# Side-chain replacements in a minibinder against a bacterial DUF523 domain-containing protein

The target was a bacterial DUF523 domain-containing protein.

Target sequence: MERILVSACLMGRRVRYDGGAKASADAVLAAWRREGRLVPFCPEVEGGLAVPRPAAEIERGLGGAAVLAGDARVLTADGSDVTAQFLAGARAALDAARADGVRLAVLKEGSPSCGALAVYDGTFSGRRVPGQGVTTALLERHGVRVFTEDQLDEAAAYLRALEP

Starting binder sequence: QSPSAEQRQDEEDIRFERYLLRRLRRDLREARASASSSEEQIRYLRHLIRQAQRWLRRLLARRARRRAAAQ

Predicted starting complex, target first:
Amino acid sequence: MERILVSACLMGRRVRYDGGAKASADAVLAAWRREGRLVPFCPEVEGGLAVPRPAAEIERGLGGAAVLAGDARVLTADGSDVTAQFLAGARAALDAARADGVRLAVLKEGSPSCGALAVYDGTFSGRRVPGQGVTTALLERHGVRVFTEDQLDEAAAYLRALEP
Amino acid sequence: QSPSAEQRQDEEDIRFERYLLRRLRRDLREARASASSSEEQIRYLRHLIRQAQRWLRRLLARRARRRAAAQ
């Protein structure tokens, strides 16, 4: 049975930077939870960031691949450099994925760690640019396909292709 | 001759772990020098460094095995 890495906040855990959660009521997630497929994970907490914590963005909106390469930092709104924590969190997500043989993940869109389609642009202004979070970039480099909470039908189709 | 996809992945993974170790070691030095850092923060940084060191050793061993198998 394929296991699925999922952002802990989508499961209702209060691990977001502001101490909140983003629990999803989607039927696809509910079915996967009942099947015992879900492996909940929060890369930012596992990378050593507190709850609550200052918001963080990838500088200049350069995306997670740039962070992995050493070409961009992850900075908080108050100017603190939290790049090591984001790298460690991405690494821990990859470890968790490998431990359970995970080939797909559902991660929270818009996060500098977990965003799959867009990231904030580094100005703390609410503007987004195309790009991936640090965790998403690392996972996909290693063959773990990442979907957002808005792509659950696509994730379900991908899962069915893995389990004919 | 171009490296295989596996060889490229090994080098990327090793580069990542070395970069992560450099950043964590810097953060540990800064935490030790700071009066406001907690013992919990320092312990967690050491934990992350040990994890990254274990991964780097496994990656180097994997790379060595793949290089030997290519002979």

All structures and binding effects described here were computed, and only experiments could confirm them.

1. The first variant changed binder glutamate 17 to asparagine, aspartate 27 to glutamate and tyrosine 44 to isoleucine, and was expected to be a weaker binder than the starting sequence. Position 17, in the first helix, lost its salt bridge to target Arg91. In the second helix, Tyr44 had hydrogen-bonded to the backbone of target Glu46 and rested against Gly48, whereas isoleucine only grazed Gly48. A new hydrogen bond from Glu27 to target Gln85 apparently did not compensate.

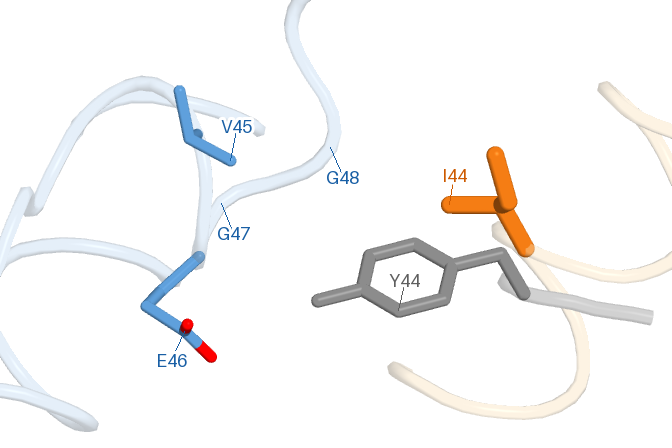
Tyrosine 44 to isoleucine near target Glu46 and Gly48, with the old side chain in gray, the new one in orange and target residues in blue. Only one of the repeated predictions is pictured each time, with dashes for its possible hydrogen bonds; the text goes by what most predictions agree on, which may be fewer bonds.

2. Changing binder glutamate 17 to tyrosine alone gave what was expected to be a much weaker binder. Glutamate had paired with target Arg91, while the variant could not be placed reliably on the target. Both charge and size changed, and the bulky ring may have been hard to accommodate beside the arginine.

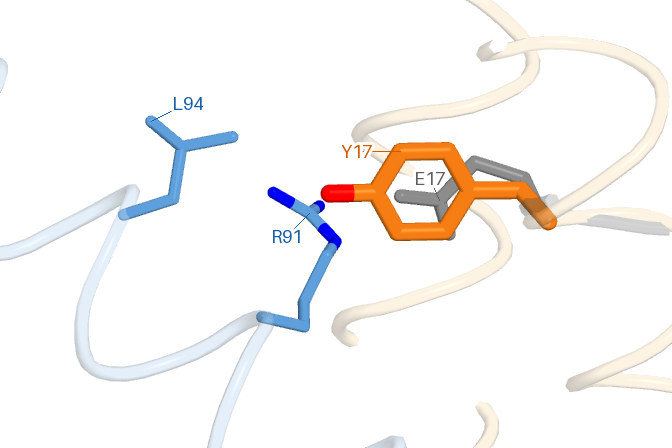
Glutamate 17 to tyrosine, overlaid on the parent pose, with target Arg91 and Leu94.

3. With binder glutamine 9 changed to glutamate, aspartate 13 to serine and arginine 62 to tyrosine, a much weaker binder was expected. Gln9 had lightly touched target Arg141 and His142, Asp13 had hydrogen-bonded to His142, and Arg62 had lain near the like-charged target Arg98. No dependable complex emerged. Serine may have been too short to reach His142, but its effect was not isolated.

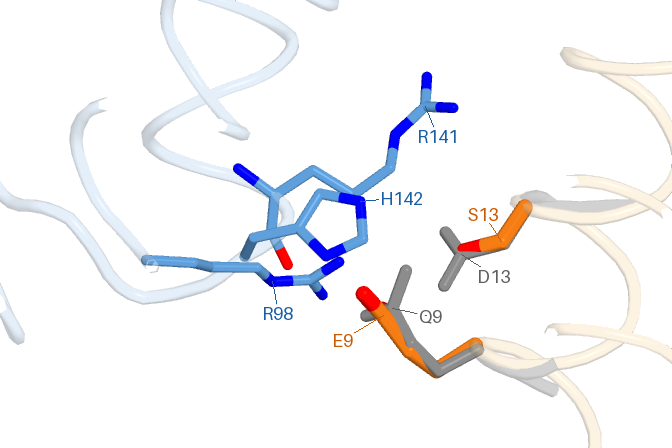
Aspartate 13 to serine and glutamine 9 to glutamate, overlaid on the parent pose, with target Arg141 and His142.

4. Replacement of binder leucine 24 with threonine was expected to yield a much weaker binder. Leu24 had only brushed target Ala84, so its contacts did not explain why the variant's binding mode became uncertain. Threonine branches close to the backbone and suits helices less well than leucine, which may have unsettled the first helix.

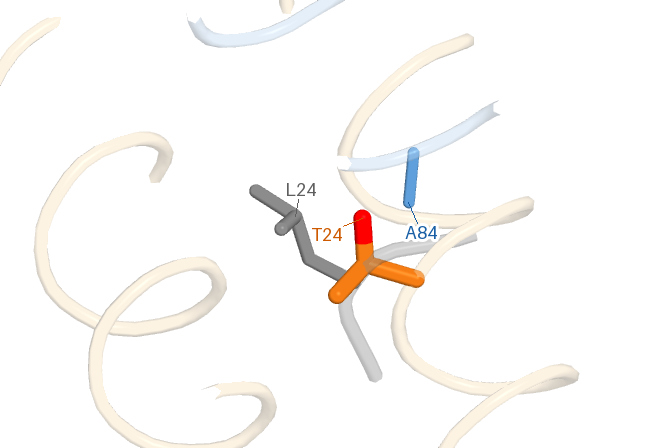
Leucine 24 to threonine beside target Ala84.

5. The variant changing binder leucine 20 to serine was also expected to be a much weaker binder. Leu20 had lain against Leu87, Ala88 and Arg91 on one face of a target helix. A small, polar serine would probably leave this largely nonpolar surface uncovered, and the model found no convincing arrangement for the pair.

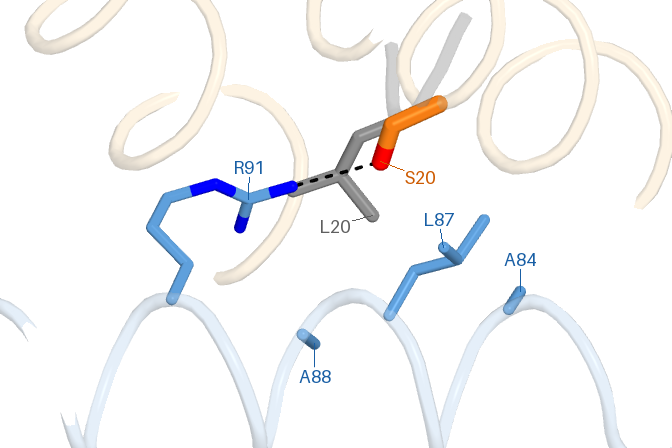
Leucine 20 to serine with target Leu87, Ala88 and Arg91.

6. Binder phenylalanine 16 to isoleucine, tyrosine 19 to phenylalanine and leucine 20 to methionine together produced an expected much weaker binder. Phe16 had contacted target Leu68, Leu87, Arg91 and Leu138, Tyr19 had covered Gly70 and Leu87, and Leu20 had also met Leu87. The variant's placement was unreliable. All three new residues were hydrophobic, suggesting that this patch required particular shapes as well as nonpolar character.

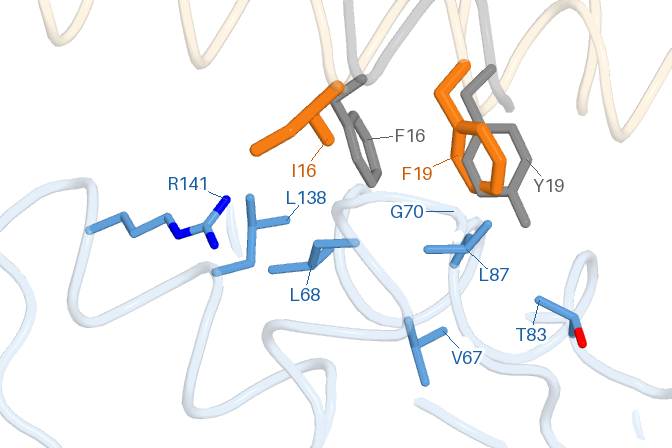
Phenylalanine 16 to isoleucine and tyrosine 19 to phenylalanine with target Leu68, Gly70, Leu87 and Leu138.

7. Changing binder glutamate 12 to phenylalanine gave a variant expected to be a stronger binder, and it became the parent sequence. Glu12 had formed a salt bridge with target Arg141. The ring gave up that pairing but still lay against Arg141, and it also reached target Leu68 and Leu138. Extending the nonpolar cluster around binder Phe16 was apparently worth more than the charge pair.

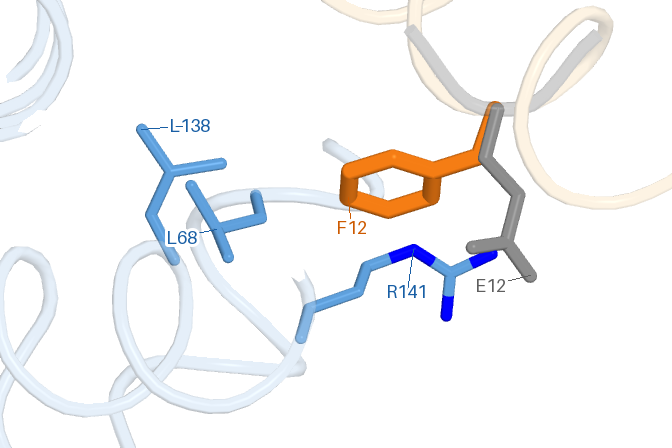
Glutamate 12 to phenylalanine with target Leu68, Leu138 and Arg141.

8. When binder phenylalanine 12 was changed to isoleucine, the result was expected to be a much weaker binder than the new parent sequence. No well-defined complex was obtained. The shorter, branched side chain probably could not span target Leu68, Leu138 and Arg141 as the flat ring had, and it lacked the charge with which glutamate had engaged Arg141.

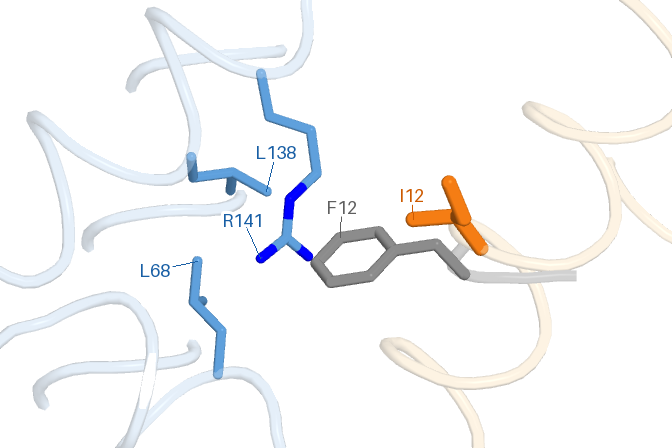
Phenylalanine 12 to isoleucine with target Leu68, Leu138 and Arg141.

9. Binder glutamine 9 to asparagine, glutamate 17 to valine and leucine 24 to tyrosine were combined in a variant expected to be a much weaker binder. In the parent sequence, Gln9 had rested on target His142, Glu17 had paired with Arg91, and Leu24 had skimmed Ala84. Shortening the first, neutralizing the second or enlarging the third could each have contributed, but the variant's position was too uncertain to show new contacts.

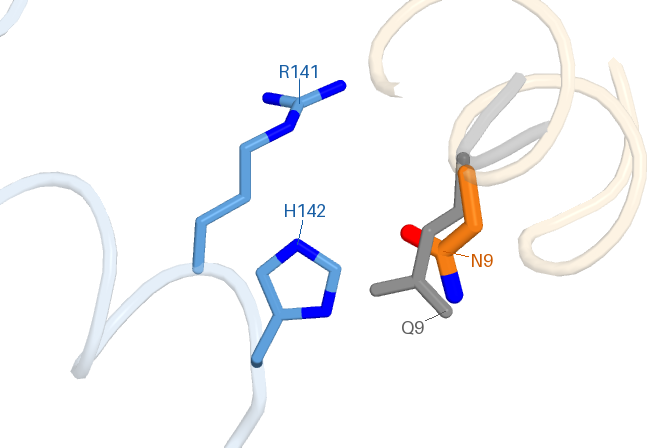
Glutamine 9 to asparagine, overlaid on the parent pose, with target Arg141 and His142.

10. A variant with binder glutamate 17 changed to asparagine, tyrosine 19 to phenylalanine and aspartate 27 to alanine was expected to be a stronger binder, and all three replacements entered the parent sequence. Asn17 again gave up the salt bridge to target Arg91, so that pair was dispensable here. Phe19 kept tyrosine's contacts with target Gly70 and Leu87 without the hydroxyl, while Ala27 just reached Ala84. Binder Asp13, Leu20 and Arg23 gained packing against target His142, Arg91 and Leu87, respectively. The first helix may have seated more closely, although no single replacement could be credited.

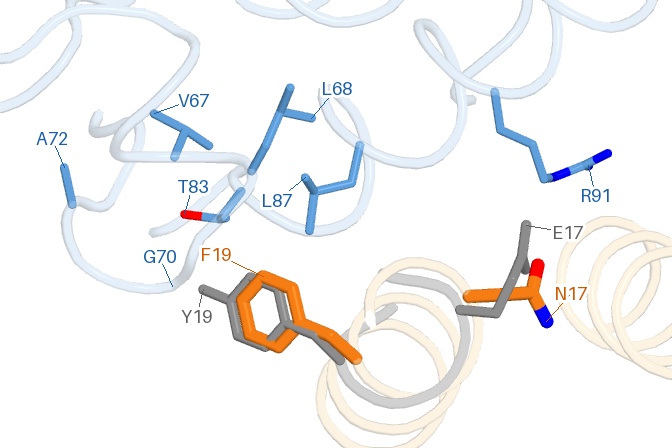
Tyrosine 19 to phenylalanine and glutamate 17 to asparagine with target Gly70, Leu87 and Arg91.

11. A much weaker binder was expected when binder phenylalanine 16 was changed to methionine. Methionine retained target Leu68 and Leu138 but lost Leu87 and Arg91, and binder Phe12, Leu20 and Arg23 each shed a contact. Binder Trp55 gained packing on target Ala92, but binder Arg58 came near the like-charged Arg91. The broad ring seemed necessary to bridge both sides of the hydrophobic patch.

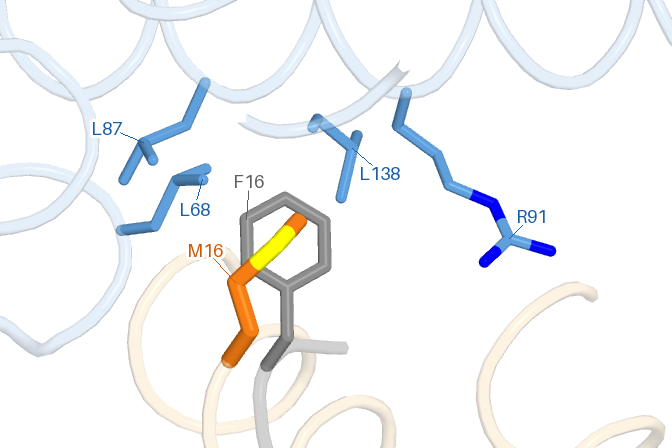
Phenylalanine 16 to methionine with target Leu68, Leu87, Arg91 and Leu138.

12. Changing binder leucine 20 to glutamine, tyrosine 44 to proline and leucine 45 to valine was expected to make a much weaker binder. No credible binding mode was found. Like serine earlier, glutamine put a polar group where leucine had covered target Leu87 and Ala88. Proline could not reproduce the tyrosine's hydrogen bond to target Glu46 and may have distorted the second helix. Leu45 had made only marginal contact with target Gln85, and the three effects could not be separated.

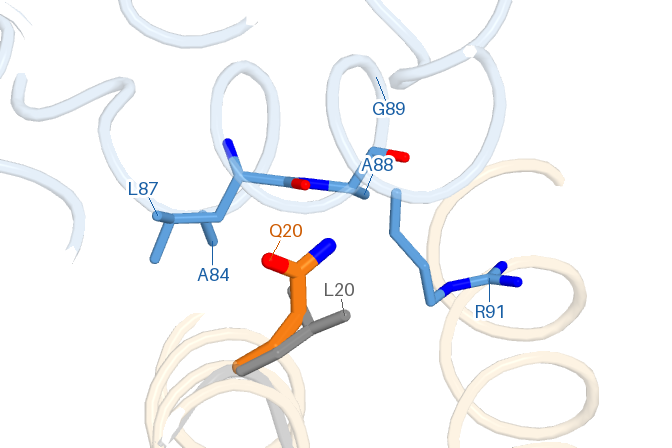
Leucine 20 to glutamine, overlaid on the parent pose, with target Leu87, Ala88 and Arg91.

13. The combination of binder glutamine 9 to arginine, leucine 45 to histidine and alanine 52 to aspartate was expected to be a weaker binder. Arg9 still lay against target His142 but lacked glutamine's hydrogen bond to it, while His45, like leucine, scarcely met target Gln85. Asp52 formed a new salt bridge with target Arg91. This apparently did not offset the lost hydrogen bond and the lost packing of binder Arg23 and Leu24 on target Leu87 and Ala84.

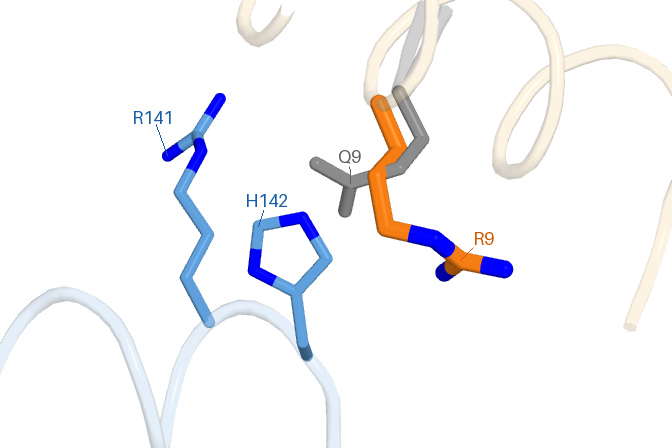
Glutamine 9 to arginine with target Arg141 and His142.

14. With binder leucine 24 changed to valine, the variant was expected to be a much weaker binder. Leucine had by now settled against target Ala84, which the shorter valine hardly reached. Binder Gln51 also lost a hydrogen bond to target Arg91 and binder Trp55 left target Leu94, while binder Tyr44 gained contact with Gly47. Valine and threonine share a short, branched shape, so their similar outcomes pointed to reach or helix preference more than polarity.

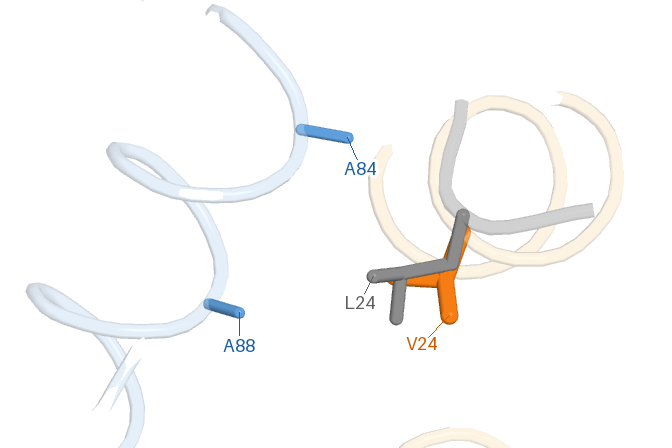
Leucine 24 to valine with target Ala84 and Ala88.

15. Binder asparagine 17 to alanine, alanine 27 to lysine and tyrosine 44 to arginine yielded an expected much weaker binder. The model could not settle on a placement. Asn17 and Ala27 had only fringed target Arg91 and Ala84, whereas Tyr44 had both packed and hydrogen-bonded around target Glu46 and Gly48. Losing the tyrosine was therefore a plausible cause, though it was not tested alone.

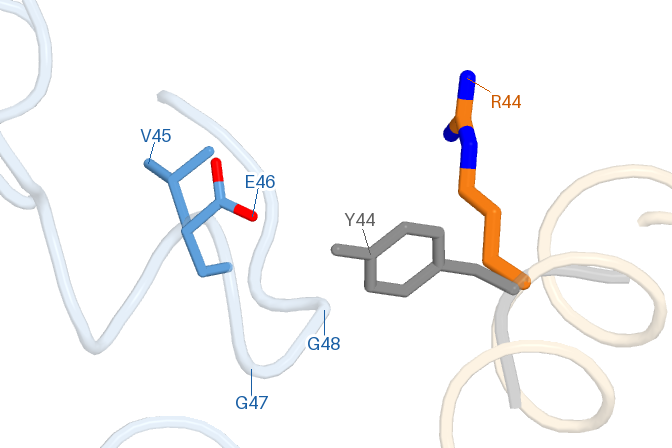
Tyrosine 44 to arginine, overlaid on the parent pose, with target Glu46, Gly47 and Gly48.

16. The variant changing binder arginine 23 to glutamate was expected to be a stronger binder and became the parent sequence. Arg23 had formed a salt bridge with target Asp81 and lain across Thr83, Ala84 and Leu87. Glutamate kept the last two contacts but placed a like charge near Asp81, and binder Arg26 took over the salt bridge. Glu23 may have helped position Arg26, one helical turn away. The contacts did not fully explain the gain, since those of binder Leu24, Gln51 and Trp55 with target Ala84, Arg91 and Leu94 were lost.

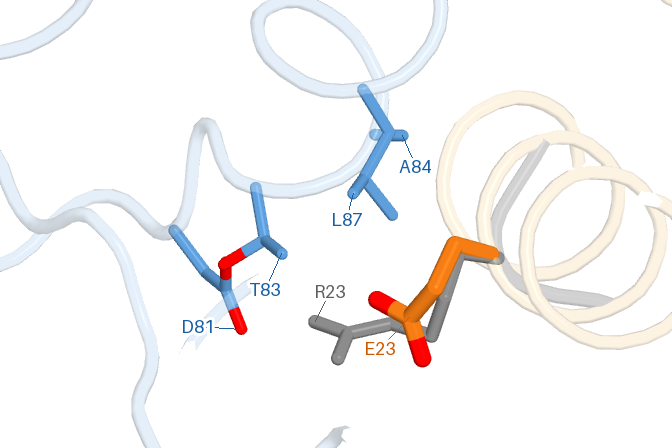
Arginine 23 to glutamate with target Asp81, Thr83, Ala84 and Leu87.

17. Changing binder phenylalanine 12 to methionine was expected to give a weaker binder. The ring had contacted target Leu68, Leu138, Arg141 and His142, of which methionine kept only Arg141. Binder Asp13 also lost its packing against His142. Together with the isoleucine result, this suggested that the site favored a broad aromatic surface over an aliphatic chain.

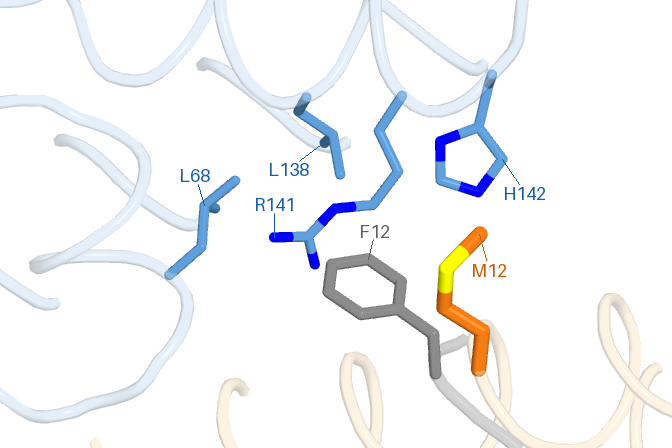
Phenylalanine 12 to methionine with target Leu68, Leu138, Arg141 and His142.

The best design was variant 16, which was expected to be a much stronger binder than the starting sequence and had a confidently modelled interface. It carried glutamate 12 to phenylalanine, glutamate 17 to asparagine, tyrosine 19 to phenylalanine, arginine 23 to glutamate and aspartate 27 to alanine.

Final binder sequence: QSPSAEQRQDEFDIRFNRFLLRELRRALREARASASSSEEQIRYLRHLIRQAQRWLRRLLARRARRRAAAQ

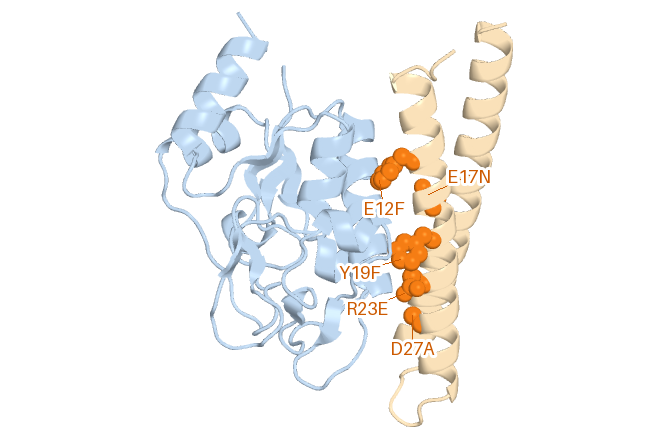
The whole final complex, with the target in pale blue, the binder in pale orange and side chains that differ from the start as orange spheres.

The predictions favored a binder that covered the target's hydrophobic patch at Leu68, Leu87, Ala88 and Leu138 with phenylalanines at positions 12 and 16, another aromatic ring at 19, and leucine at 20, supported by leucine at 24. Around this core, the favored design had Gln9 and Asp13 hydrogen-bonding to target His142, and Glu23 beside an Arg26 that paired with target Asp81. From the second helix, Tyr44 bonded to the backbone of target Glu46, Leu48 lay on target Gly47 and Ala88, and Trp55 on target Arg91 and Asp95. Positions 9, 13, 19 and 44 were varied only in combinations, and 26, 48 and 55 not at all, so their requirements were less certain.

The predictions disfavored aliphatic substitutes for the rings at binder positions 12 and 16, tyrosine at 17, polar residues at 20, and short, branched residues at 24. Salt bridges to target Arg91 and Arg141 appeared expendable, and the predictions favored well-fitted nonpolar packing over preserving them.